# Reading the interface between a helical minibinder and a tautomerase-like protein

The target is a 4-oxalocrotonate tautomerase-like domain-containing protein from Vulcanimicrobium alpinum, and the sequence shown may be one domain of it.

Target sequence: MPFVRILHARNALSVEQKERMLQSVLDAVVSIEGEGMRTGVGVAIEEALASRDDARNCLPWVTITLIRDAQPPDARRRMIERVTEAIVAVEGEARRAQVWVGLEESIASGEWGIGGRMLTLEAMRRFKAGGNPWPEDAR

The site is mostly helical, with small residues set among many charged side chains. Facing it is an 81-residue minibinder made of two helices joined by a loop.

Starting binder: SEEDLEFVREELRELRSNYRELRRAAKERIKDIEEASKSGKIPPPEAKVRLKILREGLEDMRDYYDEFIDEVEDELEELES

Co-folded model of the target and the binder:
Amino acid sequence: MPFVRILHARNALSVEQKERMLQSVLDAVVSIEGEGMRTGVGVAIEEALASRDDARNCLPWVTITLIRDAQPPDARRRMIERVTEAIVAVEGEARRAQVWVGLEESIASGEWGIGGRMLTLEAMRRFKAGGNPWPEDAR
Amino acid sequence: SEEDLEFVREELRELRSNYRELRRAAKERIKDIEEASKSGKIPPPEAKVRLKILREGLEDMRDYYDEFIDEVEDELEELES
């Protein structure tokens, strides 16, 4: 359900680094959202034409889209910290100051859907716990 | 009612079973990262960070699961009284 967009400069990362970054960031998000959410998290790297020198204070620029109020304040802080660590783990400590992570929480509970089903806070809690998000649909 | 009681009991059984499976999956992911580090697929400093993240996530998952299970157990006790 969370979706991560990593905006980076073209040629900033090797193919191997991109592959590792996708997995490292996925693991960081799952560590907050829960292992049951692994199949519901998307991570994508978007590359733009930019020099690393010109973009060094802005790239990578990371946006994480989340349902509003699904997480307590401590979980938000940990999300930013762990995603930053996940990126720094691939790019190196020298790059830490250029990693920007923001949370986009503009969509409220009950206003987000997956497969046409409304994603309420209760459905999210069940999904995170490994349960059926919509138990009335059990076969 | 009898139907409500059975519904909650089934939910509790599924949550417990699913938690066990998810915990196993999380531990397997940790093992995969350890093996990738030893085989040279992941640089050791990167693996150290990823393992710390995954282990902290495992602890957080336990806390989240315990809270949900307690709520379902409370619902069950109310229905059984």
């Amino acid at each position: 359900m969370p979706f991560v967009r990593i905006l980076h400069a073209r040629n900033a990362l090797s193919v191997e680094q991109k592959e590792r970054m996708l997995q490292s960031v996925l693991d960081a998000v799952v560590s907050i959202e829960g292992e049951g959410m692994r199949t519901g998290v998307g991570v994508a790297i978007e590359e733009a034409l930019a020099s690393r020198d010109d973009a060094r204070n802005c790239l990578p620029w990371v946006t994480i889209t989340l349902i509003r109020d699904a997480q307590p304040p401590d979980a938000r802080r940990r999300m930013i910290e762990r995603v930053t660590e996940a990126i720094v783990a691939v790019e190196g400590e020298a790059r830490r100051a250029q990693v920007w992570v923001g949370l986009e929480e503009s969509i409220a509970s009950g206003e987000w859907g997956i497969g046409g089903r409304m994603l309420t806070l209760e459905a999210m809690r069940r999904f995170k716990a490994g349960g059926n998000p919509w138990p009335e649909d059990a076969r | 009612s009898e139907e409500d009681l059975e519904f909650v009991r089934e939910e509790l059984r599924e949550l417990r079973s699913n938690y066990r499976e998810l915990r196993r999956a999380a531990k397997e992911r940790i093992k995969d990262i350890e093996e990738a580090s030893k085989s040279g697929k992941i640089p050791p400093p990167e693996a150290k960070v990823r393992l710390k993240i995954l282990r902290e996530g495992l602890e957080d998952m336990r806390d989240y699961y315990d809270e949900f299970i307690d709520e379902v157990e409370d619902e069950l006790e109310e229905l059984e009284s």

The binder's first helix runs from target R126 and the loop at G130 toward E35 and D27. Its second helix returns past target R20, A86 and R82 to R125. Below, target residues are always labelled as such, and all others belong to the binder.

All structures and outcomes here come from computation, not from laboratory measurement. Each variant is made from, and compared with, the best design so far, called the reference.

## The middle of the two helices

The first variant pairs L22->F with I42->E. L22, on the first helix, rests against target E35, G36 and G130, while I42, in the loop, has no consistent contact. Predicted binding is far weaker, and the starting design remains the reference. No reliable bound arrangement emerges. A phenyl ring may be too bulky so close to the target's backbone, but the new charge in the loop could also be responsible.

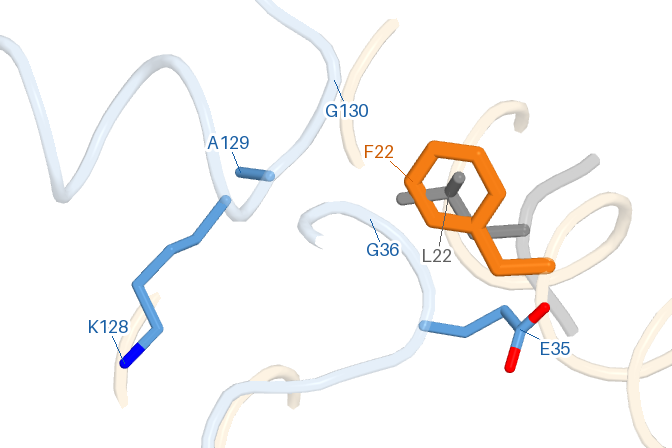
L22->F is shown with the old side chain in gray, the new one in orange, and target E35, G36 and G130 in blue. Each close-up shows one of several predicted models, with close polar atoms joined by dashes; the text goes by what most predictions agree on, which may be fewer bonds.

On the second helix, I53->V shortens a side chain that lies against target A28, R82 and A86. The replacement is predicted to be harmful and is dropped. Valine touches target D27 and R82 but neither alanine, and E46 loses contact with target V90. Isoleucine's extra carbon probably helps it reach this small nonpolar patch.

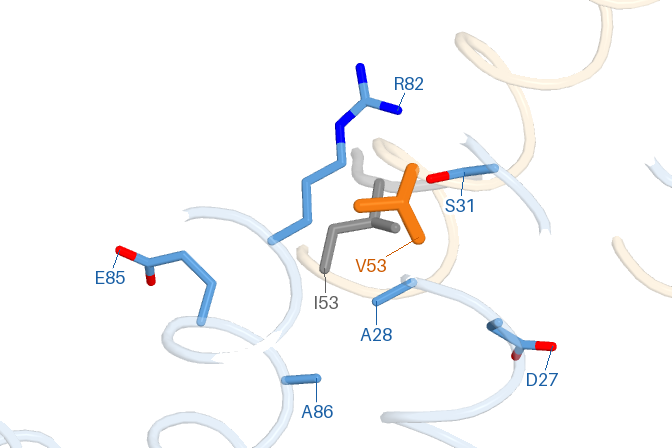
I53->V is shown among target D27, A28, R82 and A86.

## Around target R125 and the G130 loop

F68->L removes a second-helix ring that contacts target R125, R126 and A129. Predicted binding is about the same, and the reference stands. Leucine makes no lasting contact, E11 loses its salt bridge to target R126, and the hydrogen bond from N18 shifts from the backbone of target G130 to that of A129. The phenylalanine apparently contributes less than its contacts suggest.

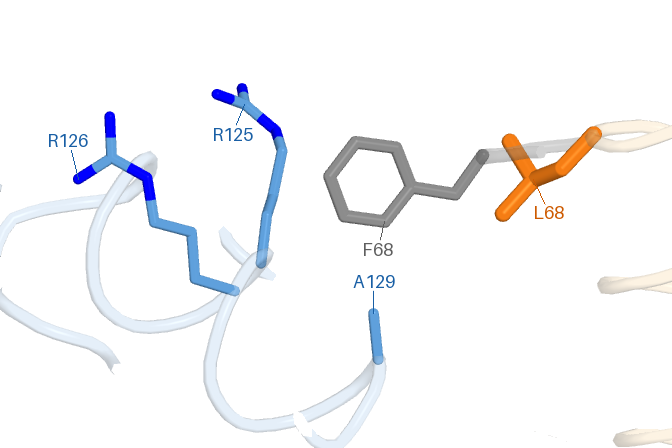
F68->L is shown beside target R125, R126 and A129.

Near the start of the first helix, F7->M exchanges a ring touching target P135 for a flexible chain. This is predicted to be harmless, though it brings no gain and is not kept. Methionine finds no regular partner, which suggests that the proline contact is dispensable.

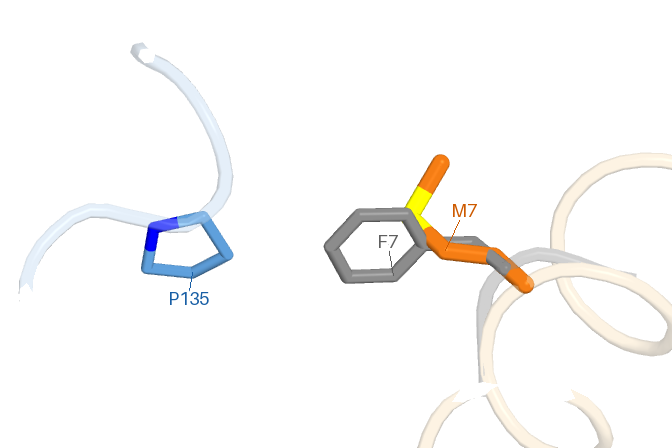
F7->M is shown near target P135.

N18->D alters a first-helix residue that sits against target G130 and hydrogen bonds to its backbone. The replacement is predicted to be very harmful, so N18 stays. The variant cannot be placed on the target with confidence. Although the two side chains are similar in shape, aspartate cannot donate a hydrogen bond as asparagine does, and its negative charge would probably sit poorly beside backbone carbonyl oxygens.

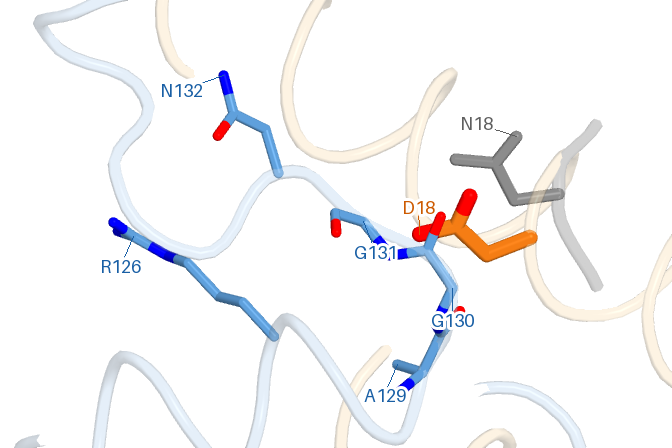
N18->D is overlaid on the reference pose, near target A129, G130 and G131.

## The second helix and its first-helix neighbours

M61->G removes a second-helix side chain that only grazes target E35. Predicted binding is stronger, and this variant becomes the reference. Glycine has no steady contact of its own. Elsewhere, R29 settles against target D27, while N18, R50 and I53 lose packing against target G130, Q23 and R82, respectively. Glycine usually destabilizes a helix, so removing bulk may bring a compensating improvement in fit, but the contacts do not clearly explain the gain.

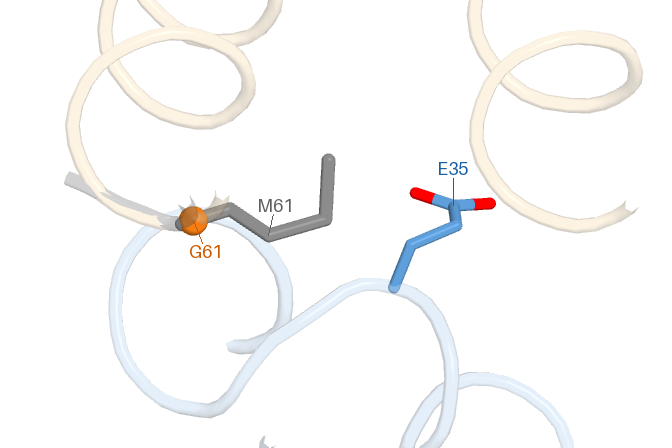
M61->G is shown beside target E35.

The next variant combines E11->L and E28->N on the first helix with F68->W and V72->L on the second. E11 forms a salt bridge with target R126, F68 lies against target R125, R126 and A129, and the other two have no regular partners. The set is predicted to be helpful, and all four replacements join G61 in the reference.

L11 now lies against target R125 and R126, and W68 against target R125, K128 and A129. L72 brushes target R125, N28 stays clear, and F7 moves from target P135 and R139 onto target E122, R125 and R126. Arginine and lysine have long hydrocarbon stems, and a nonpolar cluster covering them plausibly outweighs the lost salt bridge. No single replacement can be given the credit.

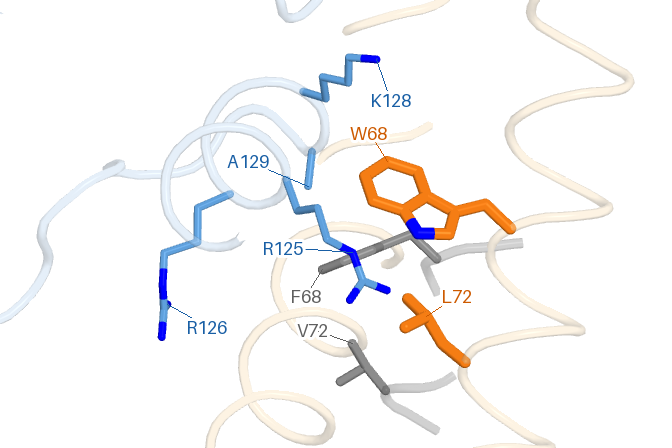
F68->W and V72->L are shown with target R125, R126, K128 and A129.

At the far end of the second helix, E80->L changes a residue with no sustained target contact. Predicted binding is essentially unchanged, and E80 is retained. L22 regains a contact with target G36 that the previous variant had lost, but the new leucine itself seems too distant to matter.

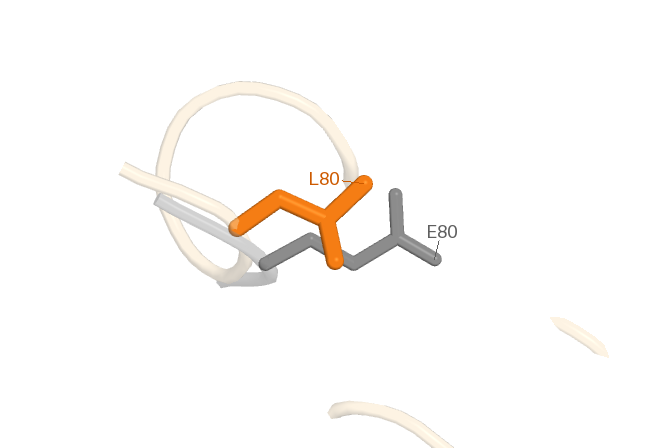
E80->L is shown with no target residue close enough to draw.

F7->Y, L11->F, A25->L and W68->Y are made together. F7, L11 and W68 all contact target R125 and its neighbours, while A25, midway along the first helix, meets target E35. The combination is predicted to be very harmful and is discarded. It yields no trustworthy complex to inspect. Larger residues at 11 and 25 may crowd the interface, though their effects cannot be separated from those of the two tyrosines.

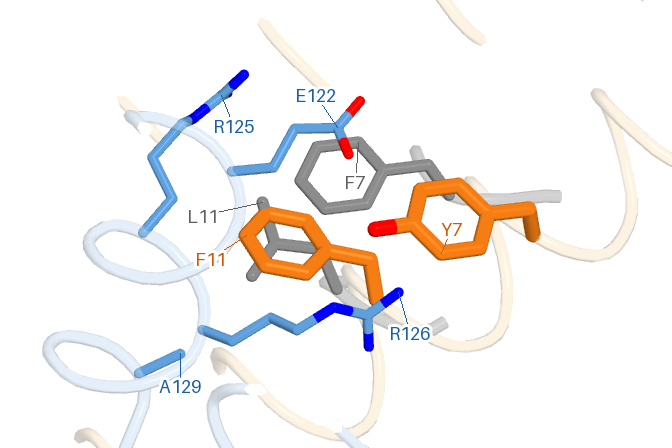
F7->Y and L11->F are overlaid on the reference pose, beside target E122, R125 and R126.

Another variant joins E10->D, A25->D, Y65->F and W68->Y. In the reference, E10 forms a salt bridge with target R126, A25 touches target E35, Y65 hydrogen bonds to the backbone of target K128, and W68 covers target R125, K128 and A129. Predicted binding is weaker, so none is adopted.

D10 and F65 lose their contacts, and D25 only skims target E35. Y68 still meets target K128 and A129, and it and Y64 hydrogen bond to the backbone of target R125 and K128, respectively. Likely costs are the shorter reach of D10 and the placement of D25 beside another acid, which the new hydrogen bonds apparently cannot offset.

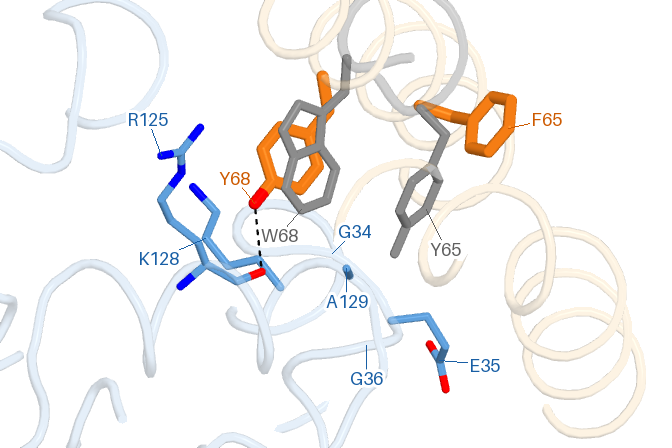
W68->Y and Y65->F are shown with target E35, R125, K128 and A129.

## From target R20 along the length of the site

Early in the second helix, E46->T replaces a glutamate that forms a salt bridge with target R20 and also lies against target A89 and V90. Predicted binding becomes much weaker, and the reference keeps E46. No dependable pose is found. Threonine is short and uncharged, so it probably supplies neither the charge pairing nor the reach, and it is also less suited to a helix.

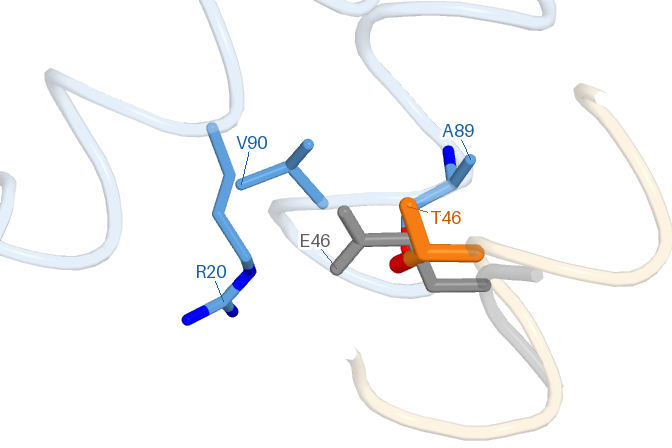
E46->T is overlaid on the reference pose, near target R20, A89 and V90.

E46->L comes with L11->N, L54->V and G57->A. E46 pairs with target R20, L11 contacts target R125 and R126, L54 rests on target D27, and G57 lightly touches target S31 and R82. Together they are predicted to be very harmful and are set aside. The binder's placement is again uncertain. Losing the charge at 46 would fit the threonine result, since leucine cannot form a salt bridge either, but any of the other replacements may contribute.

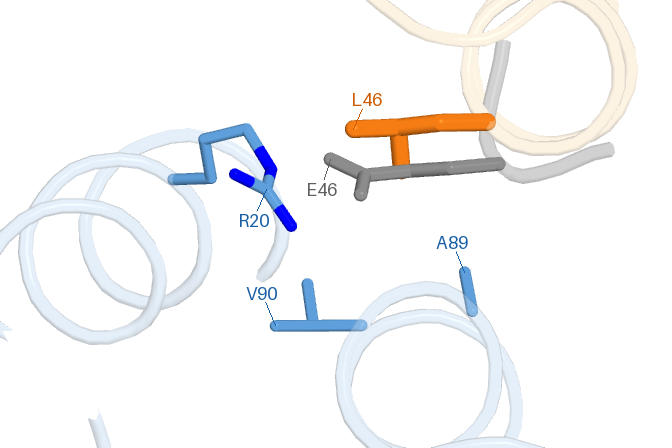
E46->L is overlaid on the reference pose, beside target R20, A89 and V90.

I53->W and W68->D alter two separate patches on the second helix. I53 sits on target A28 and A86, and W68 on target R125, K128 and A129. For this pair, predicted binding is far weaker, and the reference is unchanged.

W53 keeps both alanine contacts and spreads onto target D27, S31, R82 and E85, while D68 forms a salt bridge with target R125. However, F7 leaves target R125, A25 leaves target E35, and R29 loses its hydrogen bond to target Q23. The large ring may wedge the partners out of alignment, or aspartate may disrupt the nonpolar cluster. A residue that touches more of the target does not necessarily fit better.

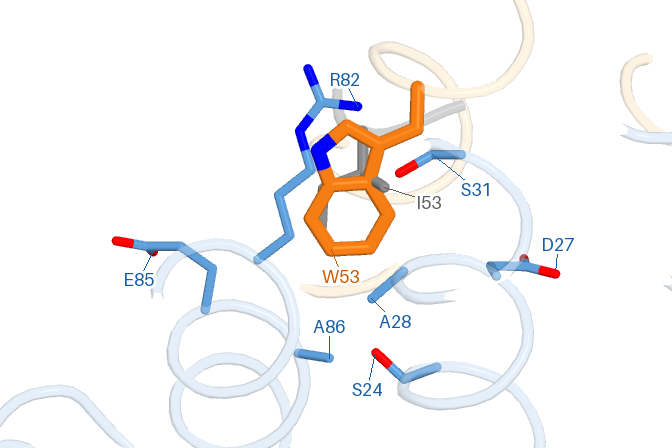
I53->W is shown among target D27, A28, S31, R82, E85 and A86.

On the first helix, L11->Y, E14->L, A26->N and I33->S arrive together. L11 contacts target R125 and R126, E14 forms a salt bridge with target R126, A26 meets target E35, and I33 grazes target D27. The variant is predicted to be very harmful and is not carried forward.

Y11 now touches target R126 and A129, L14 reaches target G130, N26 stays on target E35, and S33 loses contact. Neither position 10 nor 14 now pairs with target R126, and F7 slips off target E122 and R125. A looser hold on that target helix is a plausible cause, despite a new salt bridge between R29 and target E35.

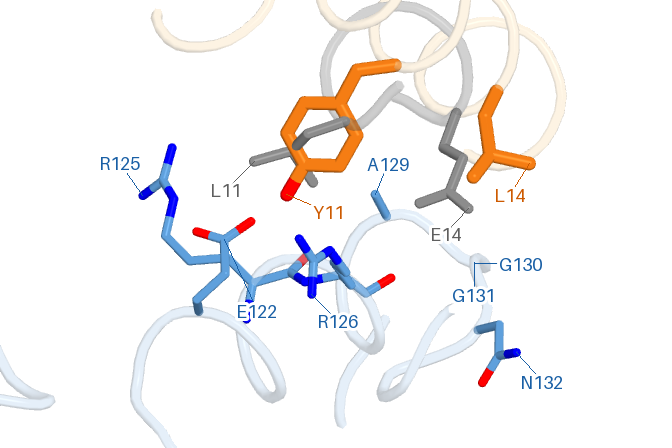
L11->Y and E14->L are shown with target R125, R126, A129 and G130.

## The central turns of the second helix

K52->R changes a residue with no regular target partner while preserving its positive charge. The replacement is predicted to be harmless, but without an advantage it is not adopted. Arginine forms a salt bridge with target E85. Such a pair may gain little if it is exposed, because water competes for both charges and a flexible side chain must be held still.

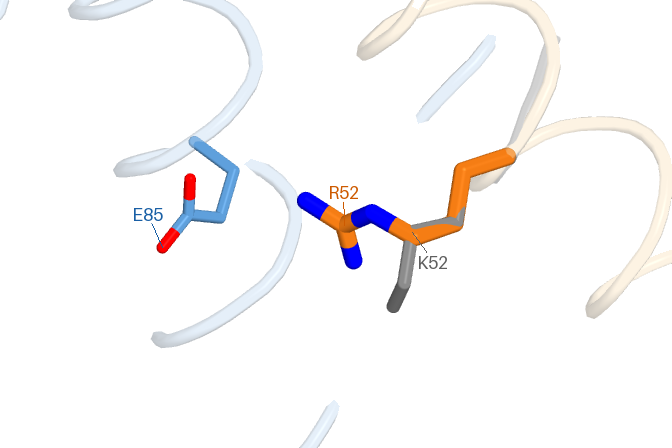
K52->R is shown beside target E85.

G57->Q adds a side chain where glycine just brushes target S31 and R82. Predicted binding is far weaker, and G57 remains. Glutamine presses against target S31, and I53 loses its contact with target A86. The helix probably needs to approach closely here, and the added bulk may hold it away.

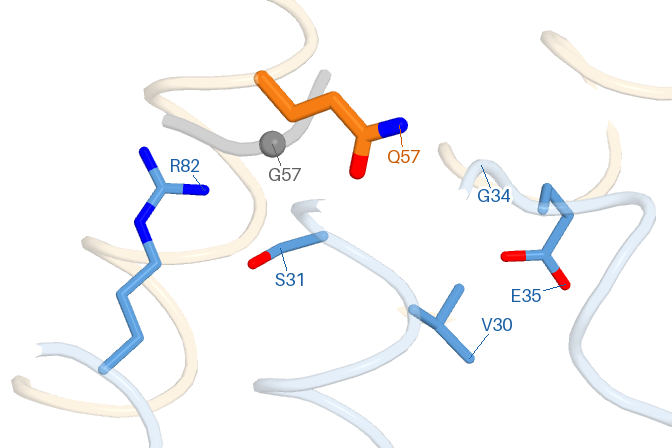
G57->Q is shown among target V30, S31, E35 and R82.

Y64->F and Y65->H change adjacent tyrosines. Y64 lightly touches target K128, and Y65 hydrogen bonds to that residue's backbone. The pair is predicted to be helpful and enters the reference. Neither new residue contacts the target consistently, although L22 regains target G36. These contacts do not readily explain the gain or assign it to either replacement, but the Y65 hydrogen bond appears dispensable.

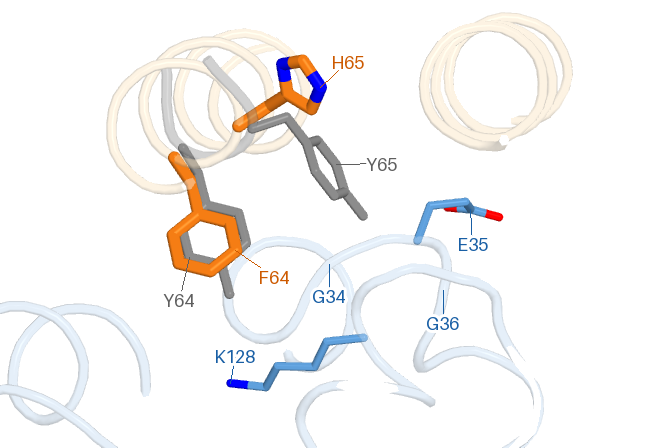
Y64->F and Y65->H are shown near target G34, E35, G36 and K128.

## The whole interface

This last variant is the best design overall, with far stronger predicted binding than the start. It carries E11->L, E28->N, M61->G, Y64->F, Y65->H, F68->W and V72->L.

Final binder: SEEDLEFVRELLRELRSNYRELRRAAKNRIKDIEEASKSGKIPPPEAKVRLKILREGLEDGRDFHDEWIDELEDELEELES

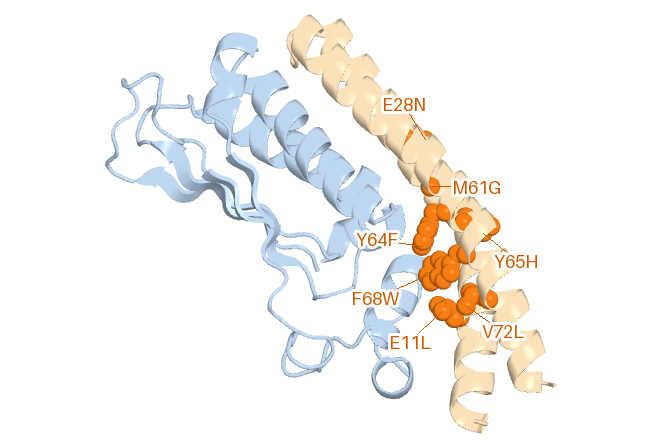
The final complex is shown with the target in pale blue, the binder in pale orange, and side chains that differ from the start as orange spheres.

The predictions favor a long acidic side chain at 46 facing target R20, a neutral hydrogen-bond donor at 18 facing the backbone of target A129 and G130, and an isoleucine-sized nonpolar residue at 53 over target A28 and A86. They also favor minimal bulk at 57 and 61, where glycine does better than glutamine and methionine, respectively. Each of these preferences rests on a single replacement.

Less certain, because they come from combined replacements, are preferences for leucine at 22, alanines at 25 and 26 beside target E35, and a nonpolar cluster of F7, L11 and W68 around target R125, with E10 and E14 pairing with target R126. The modelled interface also includes salt bridges from R29 and R50 to target D27, from E56 to target R82, and from D60 to target R78 and R82, though no variant tests them.

The predictions argue against a negative charge at 18, loss of the glutamate at 46, a shorter side chain at 53 and a long one at 57. Bulky replacements at 22, 25 and 53 also warrant caution. Above all, they favor preserving the close fit of both helices over adding an isolated contact.